Redesigning a minibinder against an Mrr domain protein

The target is a restriction endonuclease type IV Mrr domain-containing protein from Pseudomonadota.

Target sequence: MPLQAHERGYAFEAFLRRCFDMAGLTAREPFRNTGEQIDGSFLLGEETYLLEAKWHSQPTGVADLHVFHGKLDQKAAWARGLFVSYNGFTTEGLAAFGSGKRLICMDGRDIYDALDRQIPLKAVLERKVRRAAETGRPFIPARELFDQHGGSR

Starting minibinder: MSREEKAKKLKKIAEKFLKKKGVKKIKVPALESEDPDYELFPFFILFDNGKVIFAPLIIPKKLSPEEEEKLEEKVLKVLEKGLKKSPFFEKEKK

This is the structural model for those sequences.
Amino acid sequence: MPLQAHERGYAFEAFLRRCFDMAGLTAREPFRNTGEQIDGSFLLGEETYLLEAKWHSQPTGVADLHVFHGKLDQKAAWARGLFVSYNGFTTEGLAAFGSGKRLICMDGRDIYDALDRQIPLKAVLERKVRRAAETGRPFIPARELFDQHGGSR
Amino acid sequence: MSREEKAKKLKKIAEKFLKKKGVKKIKVPALESEDPDYELFPFFILFDNGKVIFAPLIIPKKLSPEEEEKLEEKVLKVLEKGLKKSPFFEKEKK
Repeated sequence: MPLQAHERGYAFEAFLRRCFDMAGLTAREPFRNTGEQIDGSFLLGEETYLLEAKWHSQPTGVADLHVFHGKLDQKAAWARGLFVSYNGFTTEGLAAFGSGKRLICMDGRDIYDALDRQIPLKAVLERKVRRAAETGRPFIPARELFDQHGGSR
Repeated sequence: MSREEKAKKLKKIAEKFLKKKGVKKIKVPALESEDPDYELFPFFILFDNGKVIFAPLIIPKKLSPEEEEKLEEKVLKVLEKGLKKSPFFEKEKK
């Protein structure tokens, strides 16, 4: 039973779509799947977010973050985005990107932690958005967001 | 067998094969499938070093007794492939 990279991409896409559906994150259009990458959009509250999701073997670096931010600029100066990199982000890439506050980031560990702790994906994203606005950090791990005693805000 | 029951069975198989491999926890969410004939069972595997591996398994919605008997073999193949492709668990010389 051969599972190609393309089949893994479909499995990851199906999982994300199910998570978005369960969370009430309305996809505006069908996601485009190019094998190991998904492009799409969804609503978080009343805000439209562009989505890029990757499950490549390497962590995402600054080049990919810049490319995605450029896609946001092509839509509107106020456009927002979510970048999902299953295998994470390089420390150097996040540091160099620092000025791109119109997107937030999520990695595979965030997804695992949400599943393990039964935290809805919408709640994870809402917390990430708020903390990014407050701190300027595009990536704050879910374990940090939900680590606080008594701590859902 | 429900999707949740299949997921539990698949998780037990994965726990058996990943014993002694530094695995901290395994999640197998039961996903609803739009495919009329197949179901998707993603394995999310957390290791002691904090890293997570994604390993998907696709199986028929209707399993014959022969196919049920071979689930263990299918899970092993998927897990081995997932482990080999992870950048966080590069092959050791053995």

None of these binders has been made or tested, and every structure and binding effect here is a prediction.

The first step is F44G, which, per the model, probably lowers affinity for the target. In the parent, meaning the best design so far, Phe44 sits on the binder's second strand and rests against the target's Phe15, Ile111, Tyr112 and Leu115. The variant has no reliable bound pose. Glycine offers this surface no side chain for either packing or hydrogen bonding, and its flexibility may also loosen the strand.

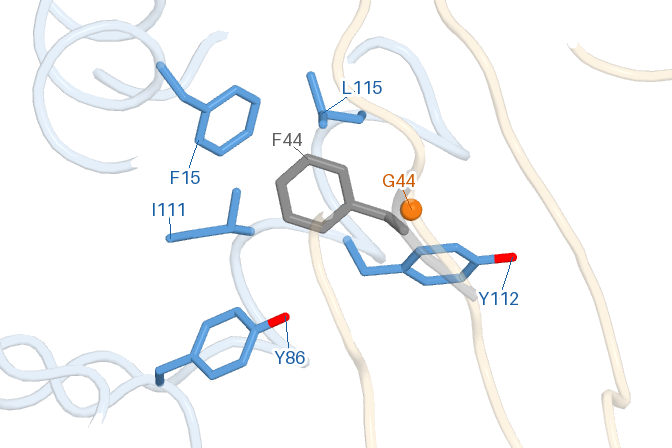
F44G beside the target's Phe15, Tyr86, Ile111, Tyr112 and Leu115, with the old side chain in gray, the new one in orange and target residues in blue. These views use one predicted model apiece and draw its polar contacts as dashes; a bond that most other predictions lack is treated as absent in the text.

Next come P56Q and F88Q, which together are predicted to impair recognition of the target. The parent's Pro56, on the third strand, lies against the target's Arg8 and Ala11, while its loop residue Phe88 meets the target's Asn87. The model cannot place the variant with confidence. Both replacements trade a nonpolar ring for a flexible amide, and this step cannot separate their effects.

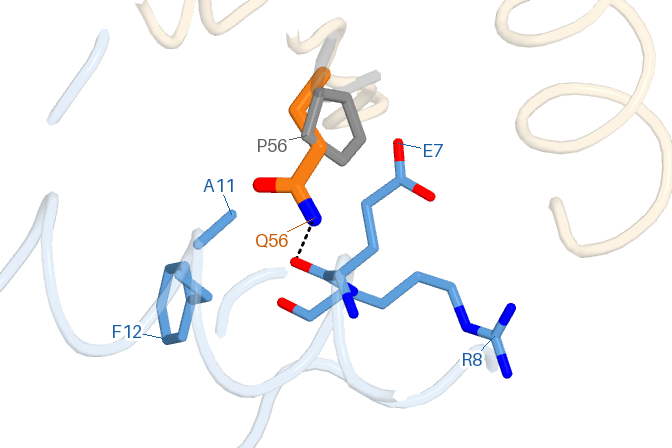
P56Q near the target's Glu7, Arg8, Ala11 and Phe12.

The V52L and K74A variant looks, in the model, like neither a better nor a worse binder than the parent. On the third strand, Leu52 covers the target's Arg109 and Tyr112 as valine did, and binder position 74, on the second helix, makes no lasting contact either way. The target's Arg109 does lose its packing with the binder's Leu46 and its hydrogen bond to the backbone of Gly50. The larger side chain seems to fit, but the parent stays.

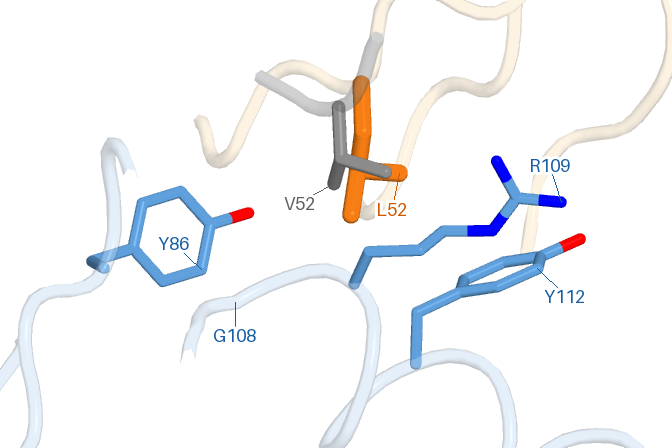
V52L among the target's Tyr86, Gly108, Arg109 and Tyr112.

I26M probably weakens binding, according to the model. The binder's Ile26, on the first strand, has no consistent contact with the target, yet with methionine there the complex becomes uncertain. The contacts do not explain this. One possibility is that isoleucine, whose branched side chain suits strands, helps hold its neighbors in place.

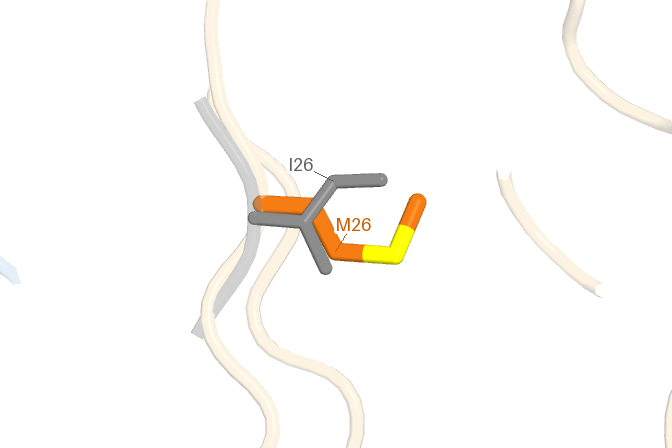
I26M, with no target residue close enough to be drawn.

Combining G50P with F88L is expected to hurt recognition. The parent's Gly50, on the third strand, hydrogen bonds through its backbone to the target's Arg109, and Phe88 leans on the target's Asn87. No convincing pose emerges for the variant. Proline restricts backbone geometry and could disturb that hydrogen bond, though the smaller side chain at position 88 may contribute too.

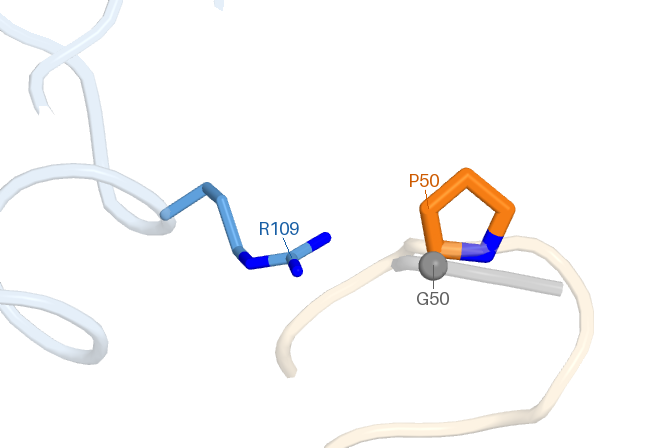
G50P next to the target's Arg109.

With L31I and L46N, the design looks like a worse predicted binder than the parent. The binder's Leu31 reaches from a loop to the target's Phe15 and Arg18, and Leu46, on the second strand, lies against the target's Arg109 and Tyr112. The variant finds no dependable docking arrangement. Isoleucine changes the shape of one nonpolar contact and asparagine makes the other polar, so either could be responsible.

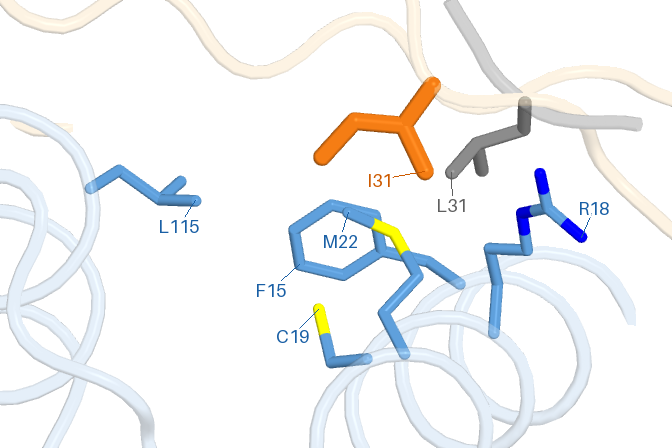
L31I near the target's Phe15, Arg18, Cys19, Met22 and Leu115.

Per the model, L31V with P56I probably reduces affinity. The affected contacts are those of the binder's Leu31 with the target's Phe15 and Arg18, and of Pro56 with the target's Arg8 and Ala11. The bound pose again becomes unclear. Both new side chains are nonpolar, which suggests that reach or shape matters at one or both sites.

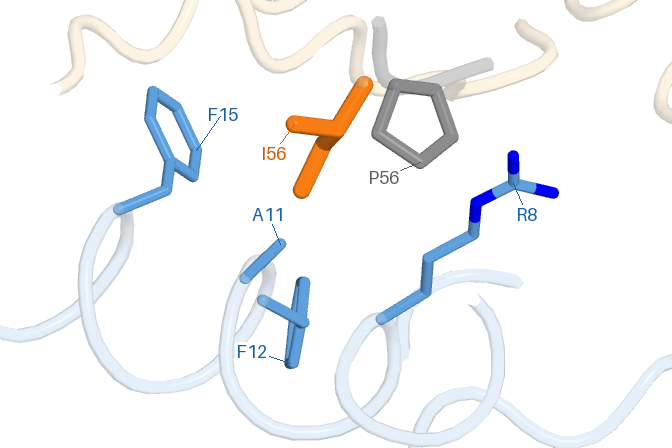
P56I near the target's Arg8, Ala11, Phe12 and Phe15.

The pair L46F and I58L probably impairs recognition in the prediction. The parent's Leu46 fits against the target's Arg109 and Tyr112, whereas Ile58, on the third strand, only grazes the target's Leu3. The model does not settle on a complex. A rigid aromatic ring may fit poorly in leucine's place, but an effect of I58L cannot be excluded.

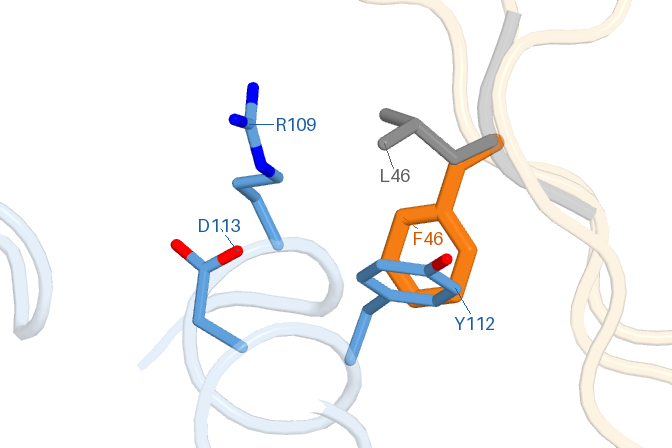
L46F, laid onto the parent's pose, beside the target's Arg109, Tyr112 and Asp113.

The G50Q and F88Y variant is predicted to bind about as well as the parent. The binder's Gln50 keeps the backbone hydrogen bond to the target's Arg109 and adds another hydrogen bond to that residue. Meanwhile, Tyr88 only brushes the target's Asn87, and the binder's Lys85 comes close to the target's Arg8, another positive charge. These gains and losses may cancel, and neither replacement is kept.

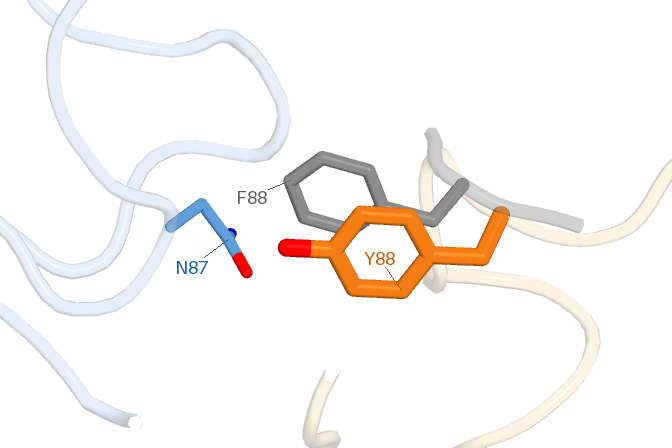
F88Y beside the target's Asn87.

K27N together with K81L lowers the modelled affinity. On the first strand, the parent's Lys27 lies along the target's Tyr112 and Asp116 and forms a salt bridge with the latter. Its Lys81, on the second helix, has no regular target contact. The variant cannot be docked with any certainty. A short, polar asparagine may cover Tyr112 poorly, although K81L could also matter through the binder's own structure.

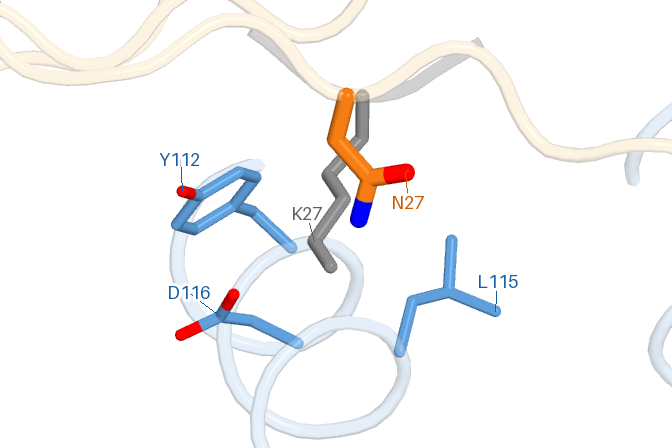
K27N facing the target's Tyr112, Leu115 and Asp116.

Per the model, K27I probably enhances recognition of the target. The binder's Ile27 gives up the salt bridge but still packs against the target's Tyr112 and Asp116, and it now meets Leu115 as well. Exposed salt bridges often contribute little because water competes for both charges, so covering this largely nonpolar patch is plausibly worth more. The K27I design becomes the parent.

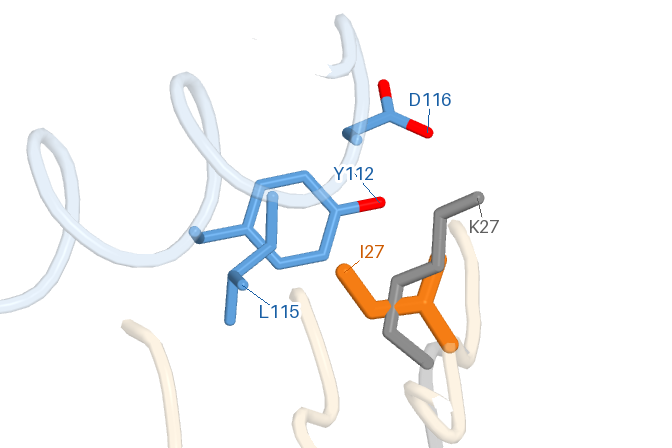
K27I against the target's Tyr112, Leu115 and Asp116.

The S33A variant looks no better or worse than the new parent in predicted binding. This binder loop position makes no sustained contact with the target as either serine or alanine, so the hydroxyl appears dispensable. The replacement is not carried forward.

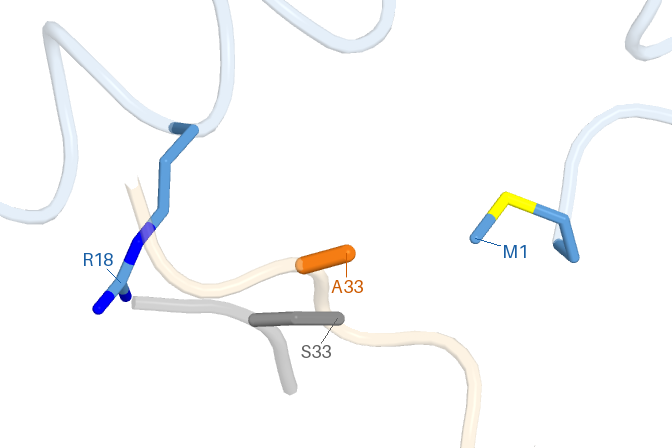
S33A with the target's Met1 and Arg18.

L46V is predicted to lower affinity sharply. The parent's Leu46 rests on the target's Arg109 and Tyr112, and with valine there is no trustworthy pose. Because this replacement comes alone, it shows that being nonpolar is not enough here. Together with the paired steps involving asparagine and phenylalanine, it suggests that the site prefers leucine's particular length and shape.

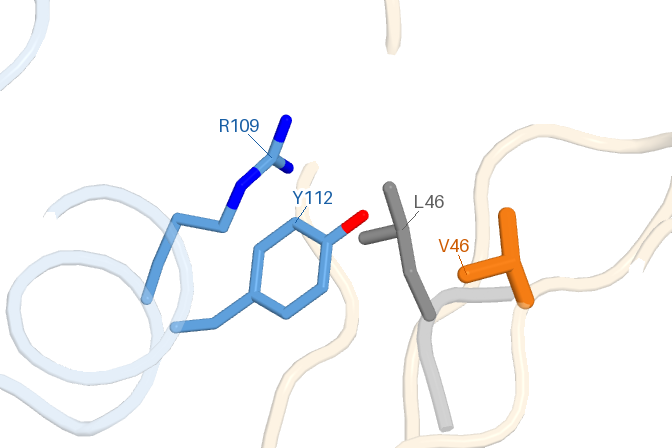
L46V beside the target's Arg109 and Tyr112.

F44Y with L46R probably does considerable harm to recognition, per the model. In this parent, Phe44 is surrounded by the target's Phe15, Tyr86, Ile111, Tyr112 and Leu115, and Leu46 still meets the target's Arg109 and Tyr112. The variant's placement is unresolved. Tyrosine's extra hydroxyl may crowd the first site, while arginine would bring a positive charge next to the target's Arg109. Either or both could account for the loss.

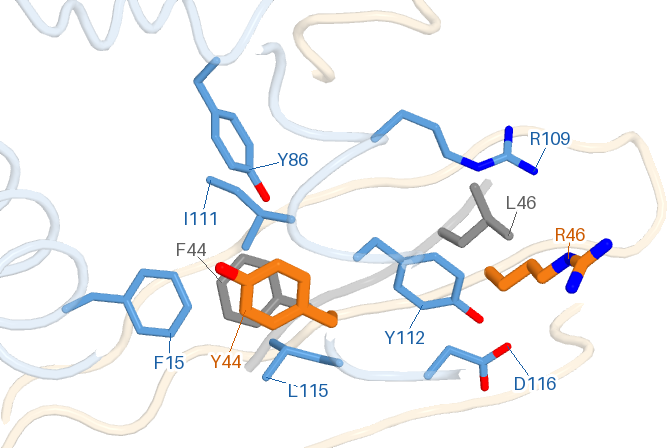
F44Y and L46R near the target's Phe15, Tyr86, Arg109, Ile111, Tyr112, Leu115 and Asp116.

The L31D and Y38V variant looks like a far worse binder in the model. The parent's Leu31 contacts the target's Phe15 and Arg18, while Tyr38, on the second strand, just skims the target's Leu3. No well-defined complex results. Aspartate might in principle pair with Arg18, but it is a poor partner for the ring of Phe15. Lost packing is a plausible cause, though Y38V may share the blame.

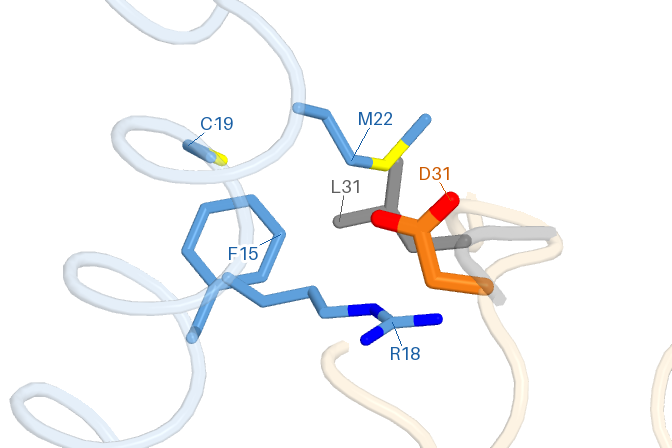
L31D near the target's Phe15, Arg18, Cys19 and Met22.

Per the model, F44N with F88Q probably boosts affinity by a large margin. The binder's Asn44 exchanges phenylalanine's broad packing for a hydrogen bond to the target's Tyr86, and Gln88 gives up the faint contacts with the target's Ser57 and Asn87. The pose shifts. The binder's Phe54 loses its backbone hydrogen bond to the target's Tyr86, but both Phe54 and Pro56 now pack against the target's Trp55, and the binder's Lys85 forms a salt bridge with the target's Glu36.

A smaller side chain that can still hydrogen bond, as glycine cannot, may let the strands settle into a better fit. Neither replacement was tried alone, however, so the credit belongs to the pair. Both pass into the new parent.

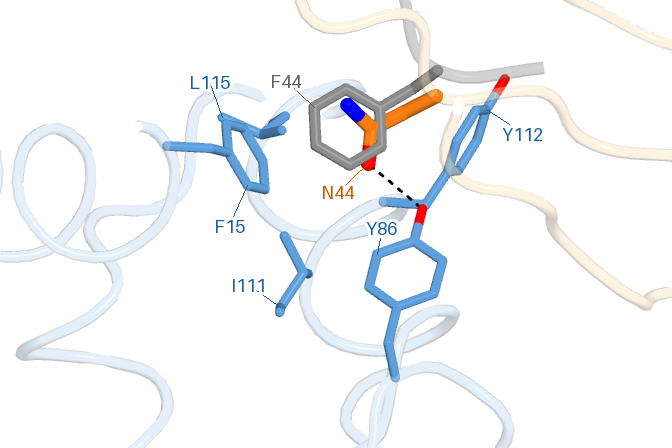
F44N among the target's Phe15, Tyr86, Ile111, Tyr112 and Leu115.

I27T with L40K is predicted to impair recognition severely. The binder's Thr27 touches and hydrogen bonds to the target's Tyr112, but loses isoleucine's contacts with Leu115 and Asp116. On the second strand, Lys40 keeps leucine's contact with the target's Ala14 but not with Phe15.

Elsewhere, the binder's Asn44, Phe54 and Pro56 gain contacts with the target's Tyr112, Ala11 and Arg8, respectively. However, the binder's Lys25 stops packing against the target's Asp116, Ile53 loses its backbone hydrogen bond to Tyr86, and Phe54 leaves Trp55. The new contacts seem unable to offset the lost ones, though the two replacements cannot be judged separately. The parent is retained.

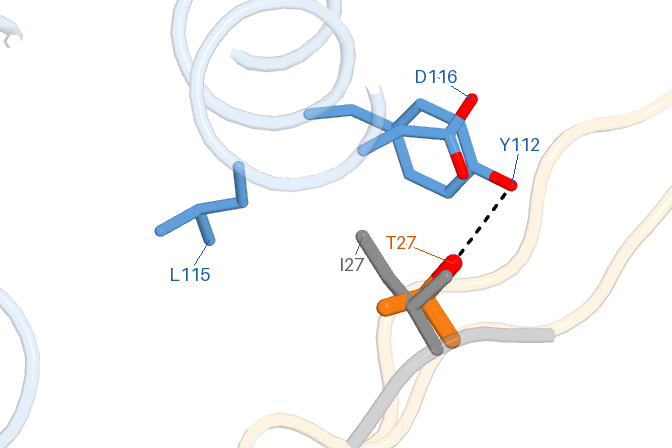
I27T facing the target's Tyr112, Leu115 and Asp116.

The best design overall carries K27I, F44N and F88Q. It is predicted to bind far better than the starting minibinder, with a confidently modelled interface.

Final sequence: MSREEKAKKLKKIAEKFLKKKGVKKIIVPALESEDPDYELFPFNILFDNGKVIFAPLIIPKKLSPEEEEKLEEKVLKVLEKGLKKSPQFEKEKK

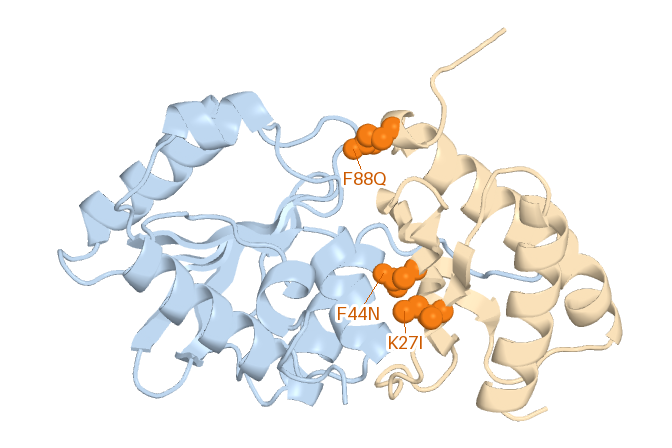
The whole final complex, with the target in pale blue, the binder in pale orange and the side chains that differ from the start as orange spheres.

The predictions favor a binder that covers the target's helical surface with well-fitted nonpolar side chains. Isoleucine at binder position 27 spans the target's Tyr112 and Leu115, while Leu46 and Val52 lie against the target's Arg109 and Tyr112. The binder's Leu31, Leu40 and Pro42 gather around the target's Phe15, and its Phe54 and Pro56 engage the target's Trp55.

Polar contacts complete the favored arrangement. The binder's Asn44, introduced alongside Gln88, hydrogen bonds to the target's Tyr86. The backbones of binder residues Glu32, Gly50 and Ile53 bond to the target's Arg18, Arg109 and Tyr86, respectively, and the binder's Lys25 and Lys85 pair with the target's Asp116 and Glu36.

The clearest replacements to avoid, according to the predictions, are valine at binder position 46, glycine at 44 and methionine at 26. Paired steps also caution against short polar residues at 27, lysine at 40, proline at 50, and replacing Leu31 or Pro56. Positions 33 and 74, which make no lasting target contact, appear to tolerate alanine.